The target is the bacterial small ribosomal subunit protein bS16: MAVRIRLTRMGRKKKPFYRIVVADSEAKRDGRFLEVVGTYDPMQNPAAVNIKQDRVADWLAKGAKPTDTVRSLLKGAQAQPAAAAE

The starting binder is an antibody Fv, its heavy (H:) and light (L:) chains each numbered sequentially, while target residues carry no prefix: VH: QVQLVQSGAEVKKPGASVKVSCKASGYNFNLYIMNWMRQAPGQGLEWMGWIIPGPGTTTYADKFQGRVTFTLDTSISTAYMELSRLRSDDTAVYYCARKSIDEDIATDDKWGQGTLVTVSS VL: DVVMTQSPLSLPVTLGQPASISCRSSQSVLNLDGNTRLHWYLQKPGQSPQLLIYLASNRAWGVPDRFSGSGSGTDFTLKISRVEAEDVGVYYCMQDFQVPRTFGQGTKLEIK

Structure prediction before any mutation:
């Protein structure tokens, strides 16, 4: 199963808001997804990112492939989790 | 209208550092990753890395790891690239270019005008 | 790294005639989602690069329809159906399938 972790646009036409979702790589962009694992709000300053760390870690261990954008967002979150675990 | 305006040309000596700015206007800064490229005289384009808004996370090409730093100041919609321990072969035109966070939209659709950095003794 | 190889490196063309530029990648740039991560840029003399074609075949906003892109896997072509004087410059292919992003060497198109 080729599984991706990608952004999908939500919200109103003029107020973008993104979910970070796990989806089958062949699924259409606005089609079915397996799980919502985070959000990205570009309307905040700085932009607000929320990531369900445990859920993402599980999917990555199963071989899910993030997009370049998602990989960059996850890299920031991974730099923080070790401090929080203490 | 969408613009990326870079800081002016710089002349530096080997061993120095340079910081190039890239001020964005006409769009929501948080919707785009900022890429940095360079082009040595008479040569092709070379990707240096990118920085994403929000966490400010960077990805650097291996060649530049340890010498380059990207930063953002989202309050003034500006990206910065700083390259340290300059060598003569760092002489190039440096470009910023935006990439949509939504990978379904056209990529790298706006570039800055370029900043010539000359490194000479 | 994915190596991008362009041919020809120099392309003299008569005004009004077609032109074709080849780009070959050292590995497939077909993403799992079916998108081909191959893009074309034009750098006119004295200017910064501008996007022409994204995802192998989509024209960027404002690009005339005489420009078209095709190909998949490792073999890609940019075509100009009728070359105009304003098309002079260096054409680059670029892949963003994997880090680092890499560019072809460039094809200098000039009017003969």
């Amino acid at each position: 199963m080729a599984v991706r972790i990608r952004l999908t646009r939500m919200g109103r036409k003029k107020k973008p808001f993104y979910r970070i979702v796990v989806a089958d790589s062949e699924a259409k962009r606005d089609g079915r997804f397996l799980e919502v694992v985070g959000t990205y709000d570009p309307m905040q300053n700085p932009a607000a990112v929320n990531i369900k760390q445990d859920r993402v870690a599980d999917w990555l261990a199963k071989g899910a492939k993030p997009t370049d954008t998602v990989r960059s967002l996850l890299k920031g979150a991974q730099a923080q989790p070790a401090a929080a675990a203490e | 209208q969408v613009q990326l305006v870079q800081s002016g040309a710089e002349v530096k000596k080997p061993g120095a550092s340079v910081k190039v700015s890239c001020k964005a206007s006409g769009y929501n800064f948080n919707l785009y990753i900022m890429n940095w490229m360079r082009q040595a005289p008479g040569q092709g384009l070379e990707w240096m890395g990118w920085i994403i808004p929000g966490p400010g996370t960077t990805t650097y090409a291996d060649k530049f790891q340890g010498r380059v730093t990207f930063t953002l100041d989202t309050s003034i919609s500006t990206a910065y690239m700083e390259l340290s321990r300059l060598r003569s072969d760092d002489t190039a035109v440096y470009y910023c270019a935006r990439k949509s966070i939504d990978e379904d939209i056209a990529t790298d659709d706006k570039w800055g005008q370029g900043t010539l950095v000359t490194v000479s003794s | 790294d994915v190596v991008m190889t362009q041919s020809p490196l120099s392309l003299p063309v008569t005004l009004g005639q077609p032109a074709s530029i080849s780009c070959r990648s050292s590995q497939s740039v077909l993403n799992l989602d079916g998108n081909t991560r191959l893009h074309w840029y034009l750098q006119k003399p004295g200017q910064s690069p501008q996007l022409l074609i994204y995802l192998a075949s989509n024209r960027a906003w404002g690009v005339p329809d005489r420009f078209s892109g095709s190909g998949s896997g490792t073999d890609f072509t940019l075509k100009i159906s009728r070359v105009e004087a304003e098309d002079v410059g260096v054409y680059y292919c670029m892949q963003d399938f994997q880090v680092p992003r890499t560019f072809g060497q460039g094809t200098k198109l000039e009017i003969k």

Every structure and every effect on binding here is a computational prediction, not a measurement.

## H:Asn30 and L:Leu32

What happens with arginine in place of H:Asn30 and tyrosine in place of L:Leu32? The asparagine hydrogen-bonds to the target backbone at Pro42 and Gln44 and, through its own backbone, to Tyr40. The leucine rests against Arg4 and Lys65.

The pair is predicted to destabilize the complex severely, leaving no reliable binding arrangement. Both replacements are larger, so crowding at either site is plausible. The starting design remains the current lead.

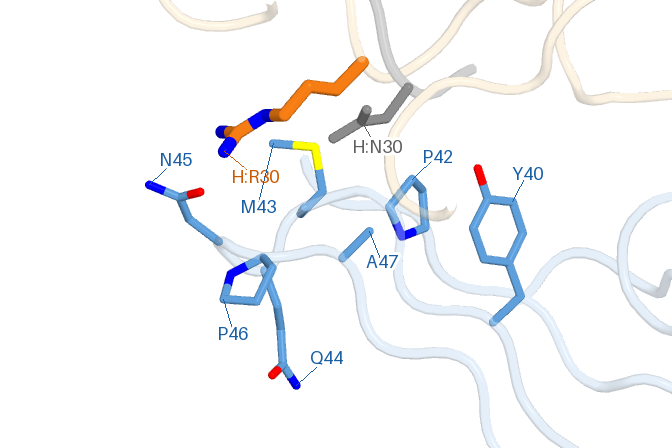
Arginine (orange) in place of H:Asn30 (gray), with target residues including Tyr40, Pro42 and Gln44 in blue. Throughout, dashed lines are the polar contacts of just the one model drawn; the text counts only contacts that most of the models share.

## H:Ile52 and L:Asn31

H:Ile52 lies against Ser72 and Leu73, and L:Asn31 hydrogen-bonds to Arg4. What comes of leucine in place of the first and aspartate in place of the second?

Predicted stability is about the same, and neither mutation is kept. Leucine meets the same helical residues, as suits a similar hydrophobic side chain. The aspartate only grazes Arg4 despite their opposite charges, and H:Asn30 loses its bonds to Tyr40 and Gln44.

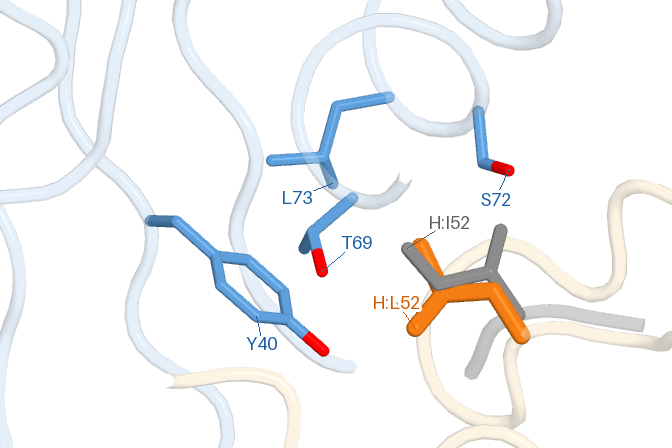
Leucine in place of H:Ile52, beside Ser72 and Leu73.

## L:Asp33 and L:Asp96

L:Asp33 only brushes Arg4 and Ser25, and L:Asp96 scarcely reaches Asp68. How does a design fare with threonine and asparagine, respectively, in their place?

It is predicted to destabilize the complex greatly, and its placement becomes uncertain. Both mutations remove a negative charge, but such faint contacts do not explain the result.

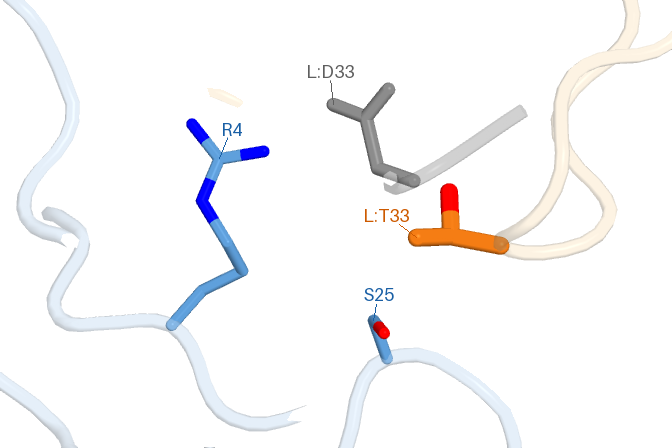
Threonine in place of L:Asp33, near Arg4 and Ser25.

## H:Asn30 and H:Glu103

What about isoleucine in place of H:Asn30, which bonds to the Pro42 loop, with arginine in place of H:Glu103? The glutamate touches Thr67 and hydrogen-bonds to the backbone of Asp68 and Thr69, though it sits near Asp68's like charge.

A large destabilization is predicted, with no dependable fit. Backbone amides at the start of a helix generally suit an acidic partner, so arginine may forfeit more than it gains. Isoleucine's lack of polar groups could also contribute.

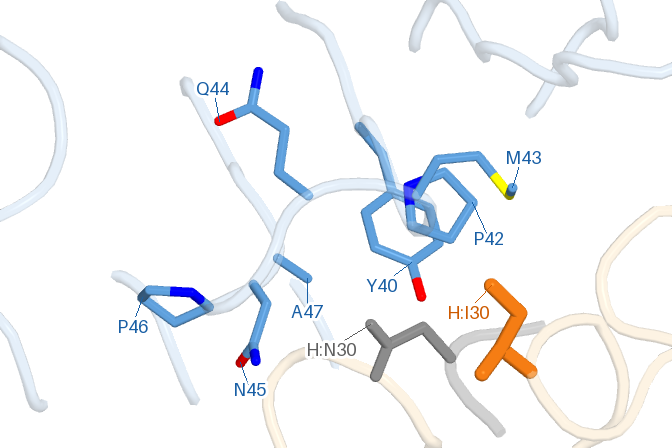
Isoleucine in place of H:Asn30, near Tyr40, Pro42 and Gln44.

## H:Pro55 and H:Asp104

H:Pro55 nestles against Val49 and Leu73, while H:Asp104 has no lasting target contact. What follows from serine in place of the proline and threonine in place of the aspartate?

Together they are predicted to destabilize the complex sharply, and no clear binding mode emerges. Serine may give up both nonpolar contact and loop rigidity, although its effect cannot be separated from the threonine's.

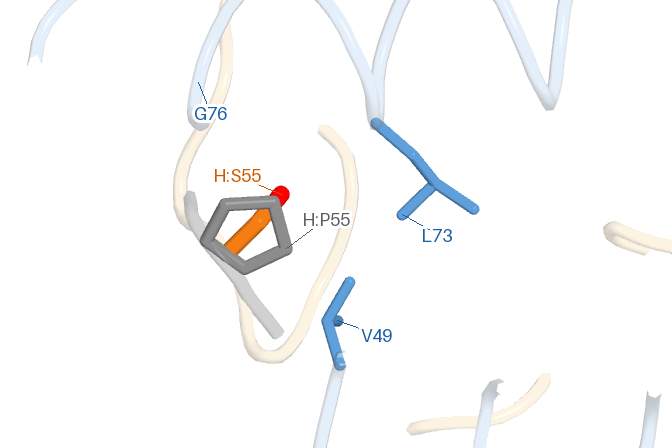
Serine in place of H:Pro55, overlaid on the earlier pose near Val49, Leu73 and Gly76.

## H:Asn30 and L:Leu32 again

Suppose glycine goes in place of H:Asn30, at the Pro42 loop, and phenylalanine in place of L:Leu32, against Arg4 and Lys65. Which way does the prediction move?

It moves far toward destabilization, with no trustworthy structure. Glycine cannot crowd the loop, but it removes side-chain hydrogen bonding. Alternatively, an aromatic ring may fit poorly at L:32, where tyrosine also accompanies a large loss.

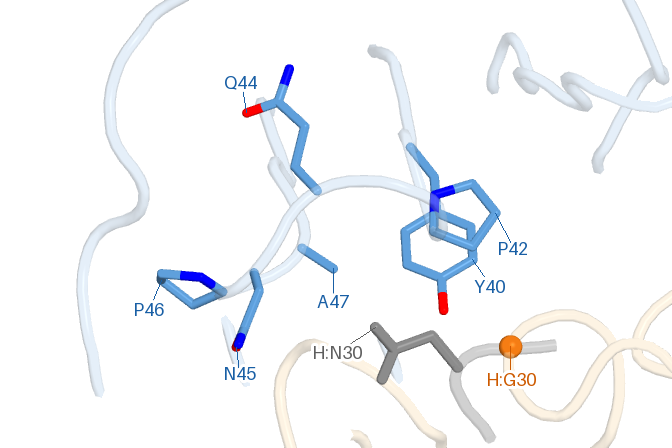
Glycine in place of H:Asn30, near Tyr40, Pro42 and Gln44.

## H:Ile33 and H:Asp108

H:Ile33 touches Thr69, and H:Asp108 has no steady partner on the target. What do phenylalanine in place of H:Ile33 and proline in place of H:Asp108 do?

They are predicted to stabilize the complex, and this design becomes the current lead. The ring spans Thr69 and Ser72, and both H:Lys99 and L:Arg101 gain salt bridges to Asp68, although H:Thr57 loses its bond to Gly76. Broader coverage of the helix may be responsible, or proline may reshape its own loop.

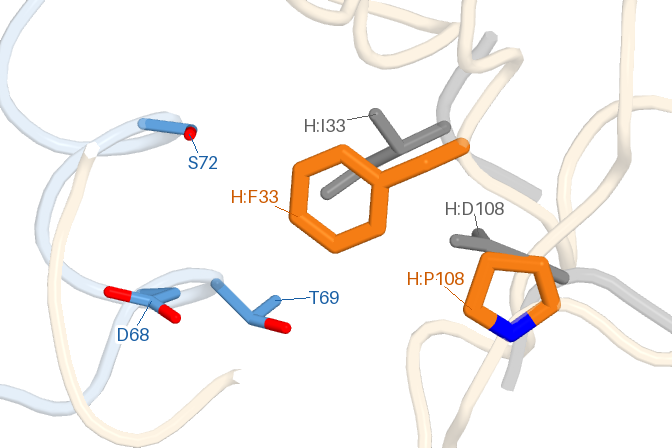
Phenylalanine in place of H:Ile33 and proline in place of H:Asp108, with Asp68, Thr69 and Ser72.

## H:Ile52 and H:Pro53

How does the current lead respond to serine in place of H:Ile52 and leucine in place of H:Pro53? The isoleucine covers Ser72 and Leu73, and the proline's backbone hydrogen-bonds to Tyr40.

The mutations are predicted to destabilize the complex heavily, leaving its geometry unresolved. Serine is probably too small and polar to cover Leu73, and losing proline may loosen the loop.

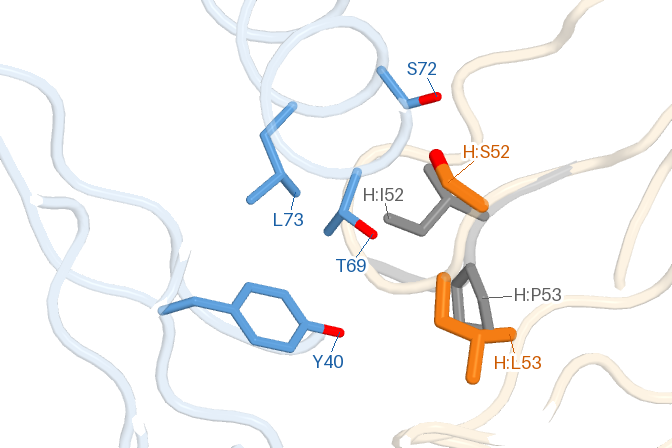
Serine in place of H:Ile52 and leucine in place of H:Pro53, overlaid on the earlier pose near Tyr40, Ser72 and Leu73.

## H:Leu31 and H:Phe33

H:Leu31 sits among Pro16, Tyr18 and Pro42, while H:Phe33 lies over Thr69 and Ser72. What if isoleucine and arginine, respectively, go in their place?

Strong destabilization is predicted, with no convincing docked arrangement. Arginine may bury a charge where a nonpolar ring fits, and isoleucine's different branching could add to the cost.

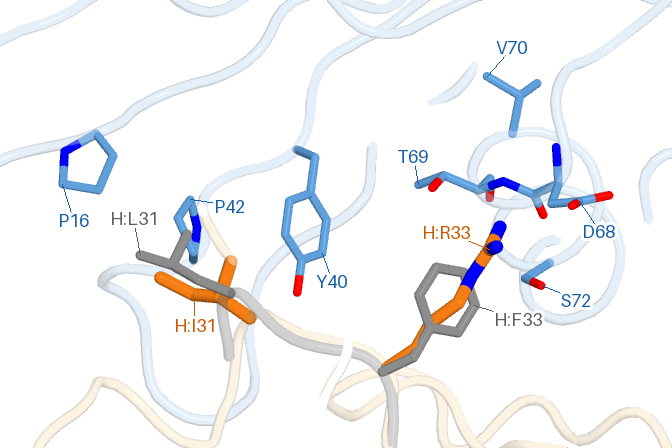
Isoleucine in place of H:Leu31 and arginine in place of H:Phe33, overlaid on the earlier pose near Pro16, Pro42, Thr69 and Ser72.

## H:Ile52 and H:Ile105

What does leucine in place of H:Ile52, against Ser72 and Leu73, do when paired with glutamate in place of H:Ile105, which makes no consistent target contact?

This combination is predicted to stabilize the complex, and both mutations join the current lead. Leucine keeps the same partners and glutamate finds no steady one, while H:Leu31 loses Tyr18 and H:Trp50 its bond to Ser72. The contacts do not explain the gain, and neither mutation can be credited alone.

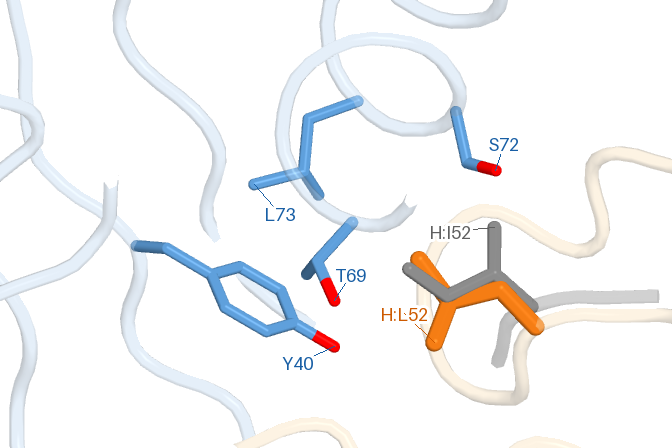
Leucine in place of H:Ile52, with Tyr40, Thr69, Ser72 and Leu73.

## H:Trp50 and H:Ile101

H:Trp50 leans on Asp68. H:Ile101 fits among Tyr18, Tyr40 and Thr69, its backbone bonding to Thr69. What should we expect from leucine in place of the tryptophan and arginine in place of the isoleucine?

The design is predicted to destabilize the complex severely and cannot be placed with confidence. The tyrosine-lined patch probably favors a compact hydrophobe over a long charged chain, and leucine offers less surface than tryptophan.

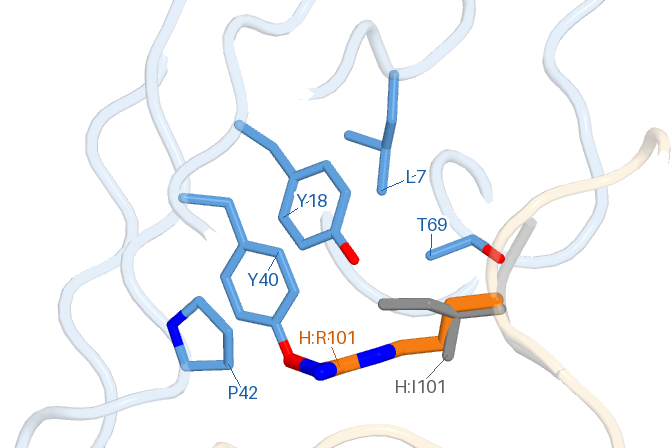
Arginine in place of H:Ile101, near Leu7, Tyr18, Tyr40 and Thr69.

## H:Asn30 and H:Trp50

H:Asn30 now touches Pro42 and bonds to its backbone, and H:Trp50 still rests on Asp68. How do arginine in place of the former and lysine in place of the latter fare?

They are predicted to destabilize the complex. Yet arginine bonds to the backbone of Pro42 and Gln44 and reaches Met43, while lysine forms a salt bridge with Asp68. Arginine can therefore be accommodated here, but the new polar contacts may not repay the loss of tryptophan's broad ring.

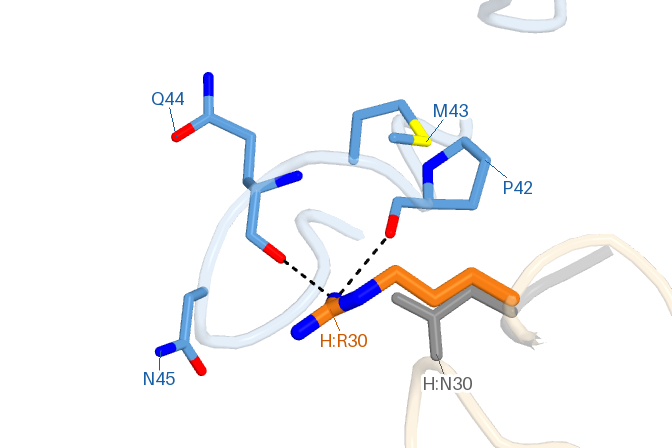
Arginine in place of H:Asn30, beside Pro42, Met43 and Gln44.

## L:Asn31 and L:Asp96

What results from aspartate in place of L:Asn31 and arginine in place of L:Asp96? In the current lead, the old residues merely skim Arg4 and Asp68, respectively.

The pair is predicted to stabilize the complex and is carried forward. L:Asp31 forms a salt bridge with Arg4, while L:Arg96 has no steady target partner. H:Asn30, H:Leu31 and H:Ile101 regain Tyr40, Tyr18 and Leu7, respectively. Charge pairing may help, but the same aspartate makes no bridge in the earlier, neutral design, so any benefit seems to depend on its surroundings.

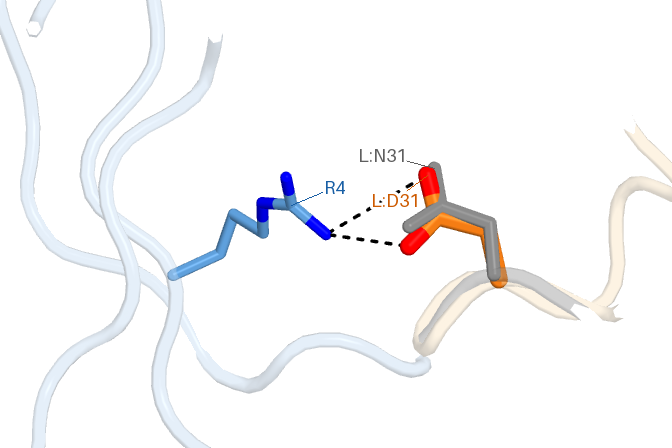
Aspartate in place of L:Asn31, beside Arg4.

## H:Phe33 and H:Asp102

H:Phe33 covers Thr69 and Ser72, and H:Asp102 forms a salt bridge with Arg29. What is the effect of leucine in place of the phenylalanine and glutamine in place of the aspartate?

The prediction is a destabilized complex. Leucine hardly reaches the helix, and glutamine settles against Tyr18 without the bridge. Lost ring contact, lost charge pairing or both could be responsible.

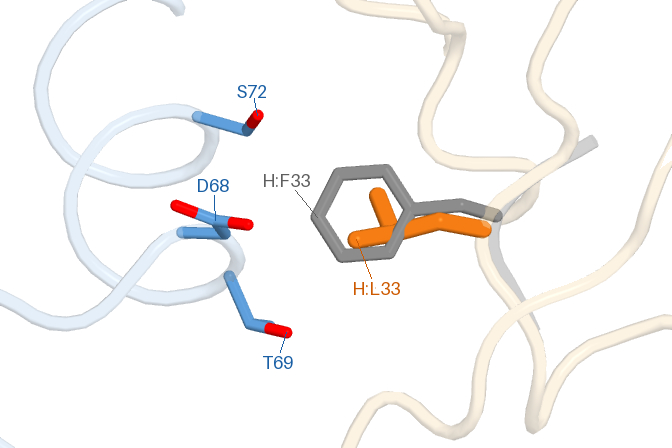
Leucine in place of H:Phe33, near Asp68, Thr69 and Ser72.

## H:Thr57 and H:Asp104

What about histidine in place of H:Thr57 and glutamate in place of H:Asp104? The threonine bonds to Ser72's backbone and touches Lys75, while the aspartate just brushes Arg29.

These mutations are predicted to destabilize the complex, even though the longer glutamate forms a salt bridge with Arg29. Histidine keeps the backbone bond but trades Lys75 for contact with Ser72, Leu73 and Gly76, and H:Leu52 loses Ser72. The bulkier ring may disturb its neighbor's fit.

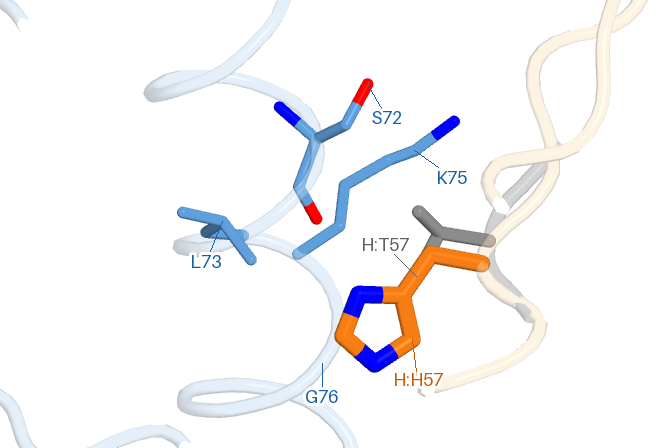
Histidine in place of H:Thr57, with Ser72, Leu73, Lys75 and Gly76.

## What the predictions favor

The best design carries H:Phe33, H:Leu52, H:Glu105, H:Pro108, L:Asp31 and L:Arg96, and is predicted to form a far more stable complex than the starting binder: VH: QVQLVQSGAEVKKPGASVKVSCKASGYNFNLYFMNWMRQAPGQGLEWMGWILPGPGTTTYADKFQGRVTFTLDTSISTAYMELSRLRSDDTAVYYCARKSIDEDEATPDKWGQGTLVTVSS VL: DVVMTQSPLSLPVTLGQPASISCRSSQSVLDLDGNTRLHWYLQKPGQSPQLLIYLASNRAWGVPDRFSGSGSGTDFTLKISRVEAEDVGVYYCMQRFQVPRTFGQGTKLEIK

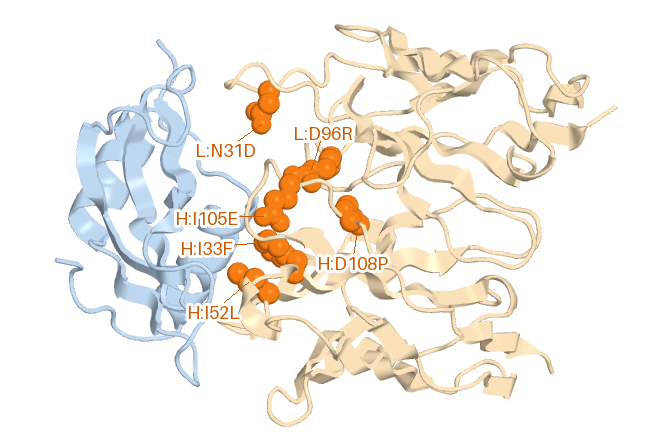
The final complex, with the target pale blue, the binder pale orange and the mutated side chains as orange spheres.

So what does bS16 want from a binder? The predictions favor a nonpolar center: phenylalanine at H:33 over Thr69 and Ser72, tryptophan at H:50 against Asp68, and leucine or isoleucine at H:52 with proline at H:55 against Leu73. Alongside, H:Leu31 and H:Ile101 cover the patch around Tyr18.

Around that center, they favor small polar residues at H:30 and H:57 to bond with the target backbone, and glutamate at H:103 at the start of the helix. Complementary charges complete the modelled interface: L:Asp31 with Arg4, H:Asp102 with Arg29, and L:Arg101 with Asp68.

They disfavor designs that put positive charge at H:33, H:50 or H:101, replace the prolines at H:53 or H:55, or put aromatic rings at L:32. Because the mutations come in pairs, each preference is an inference, and an extra salt bridge does not guarantee a gain in predicted stability.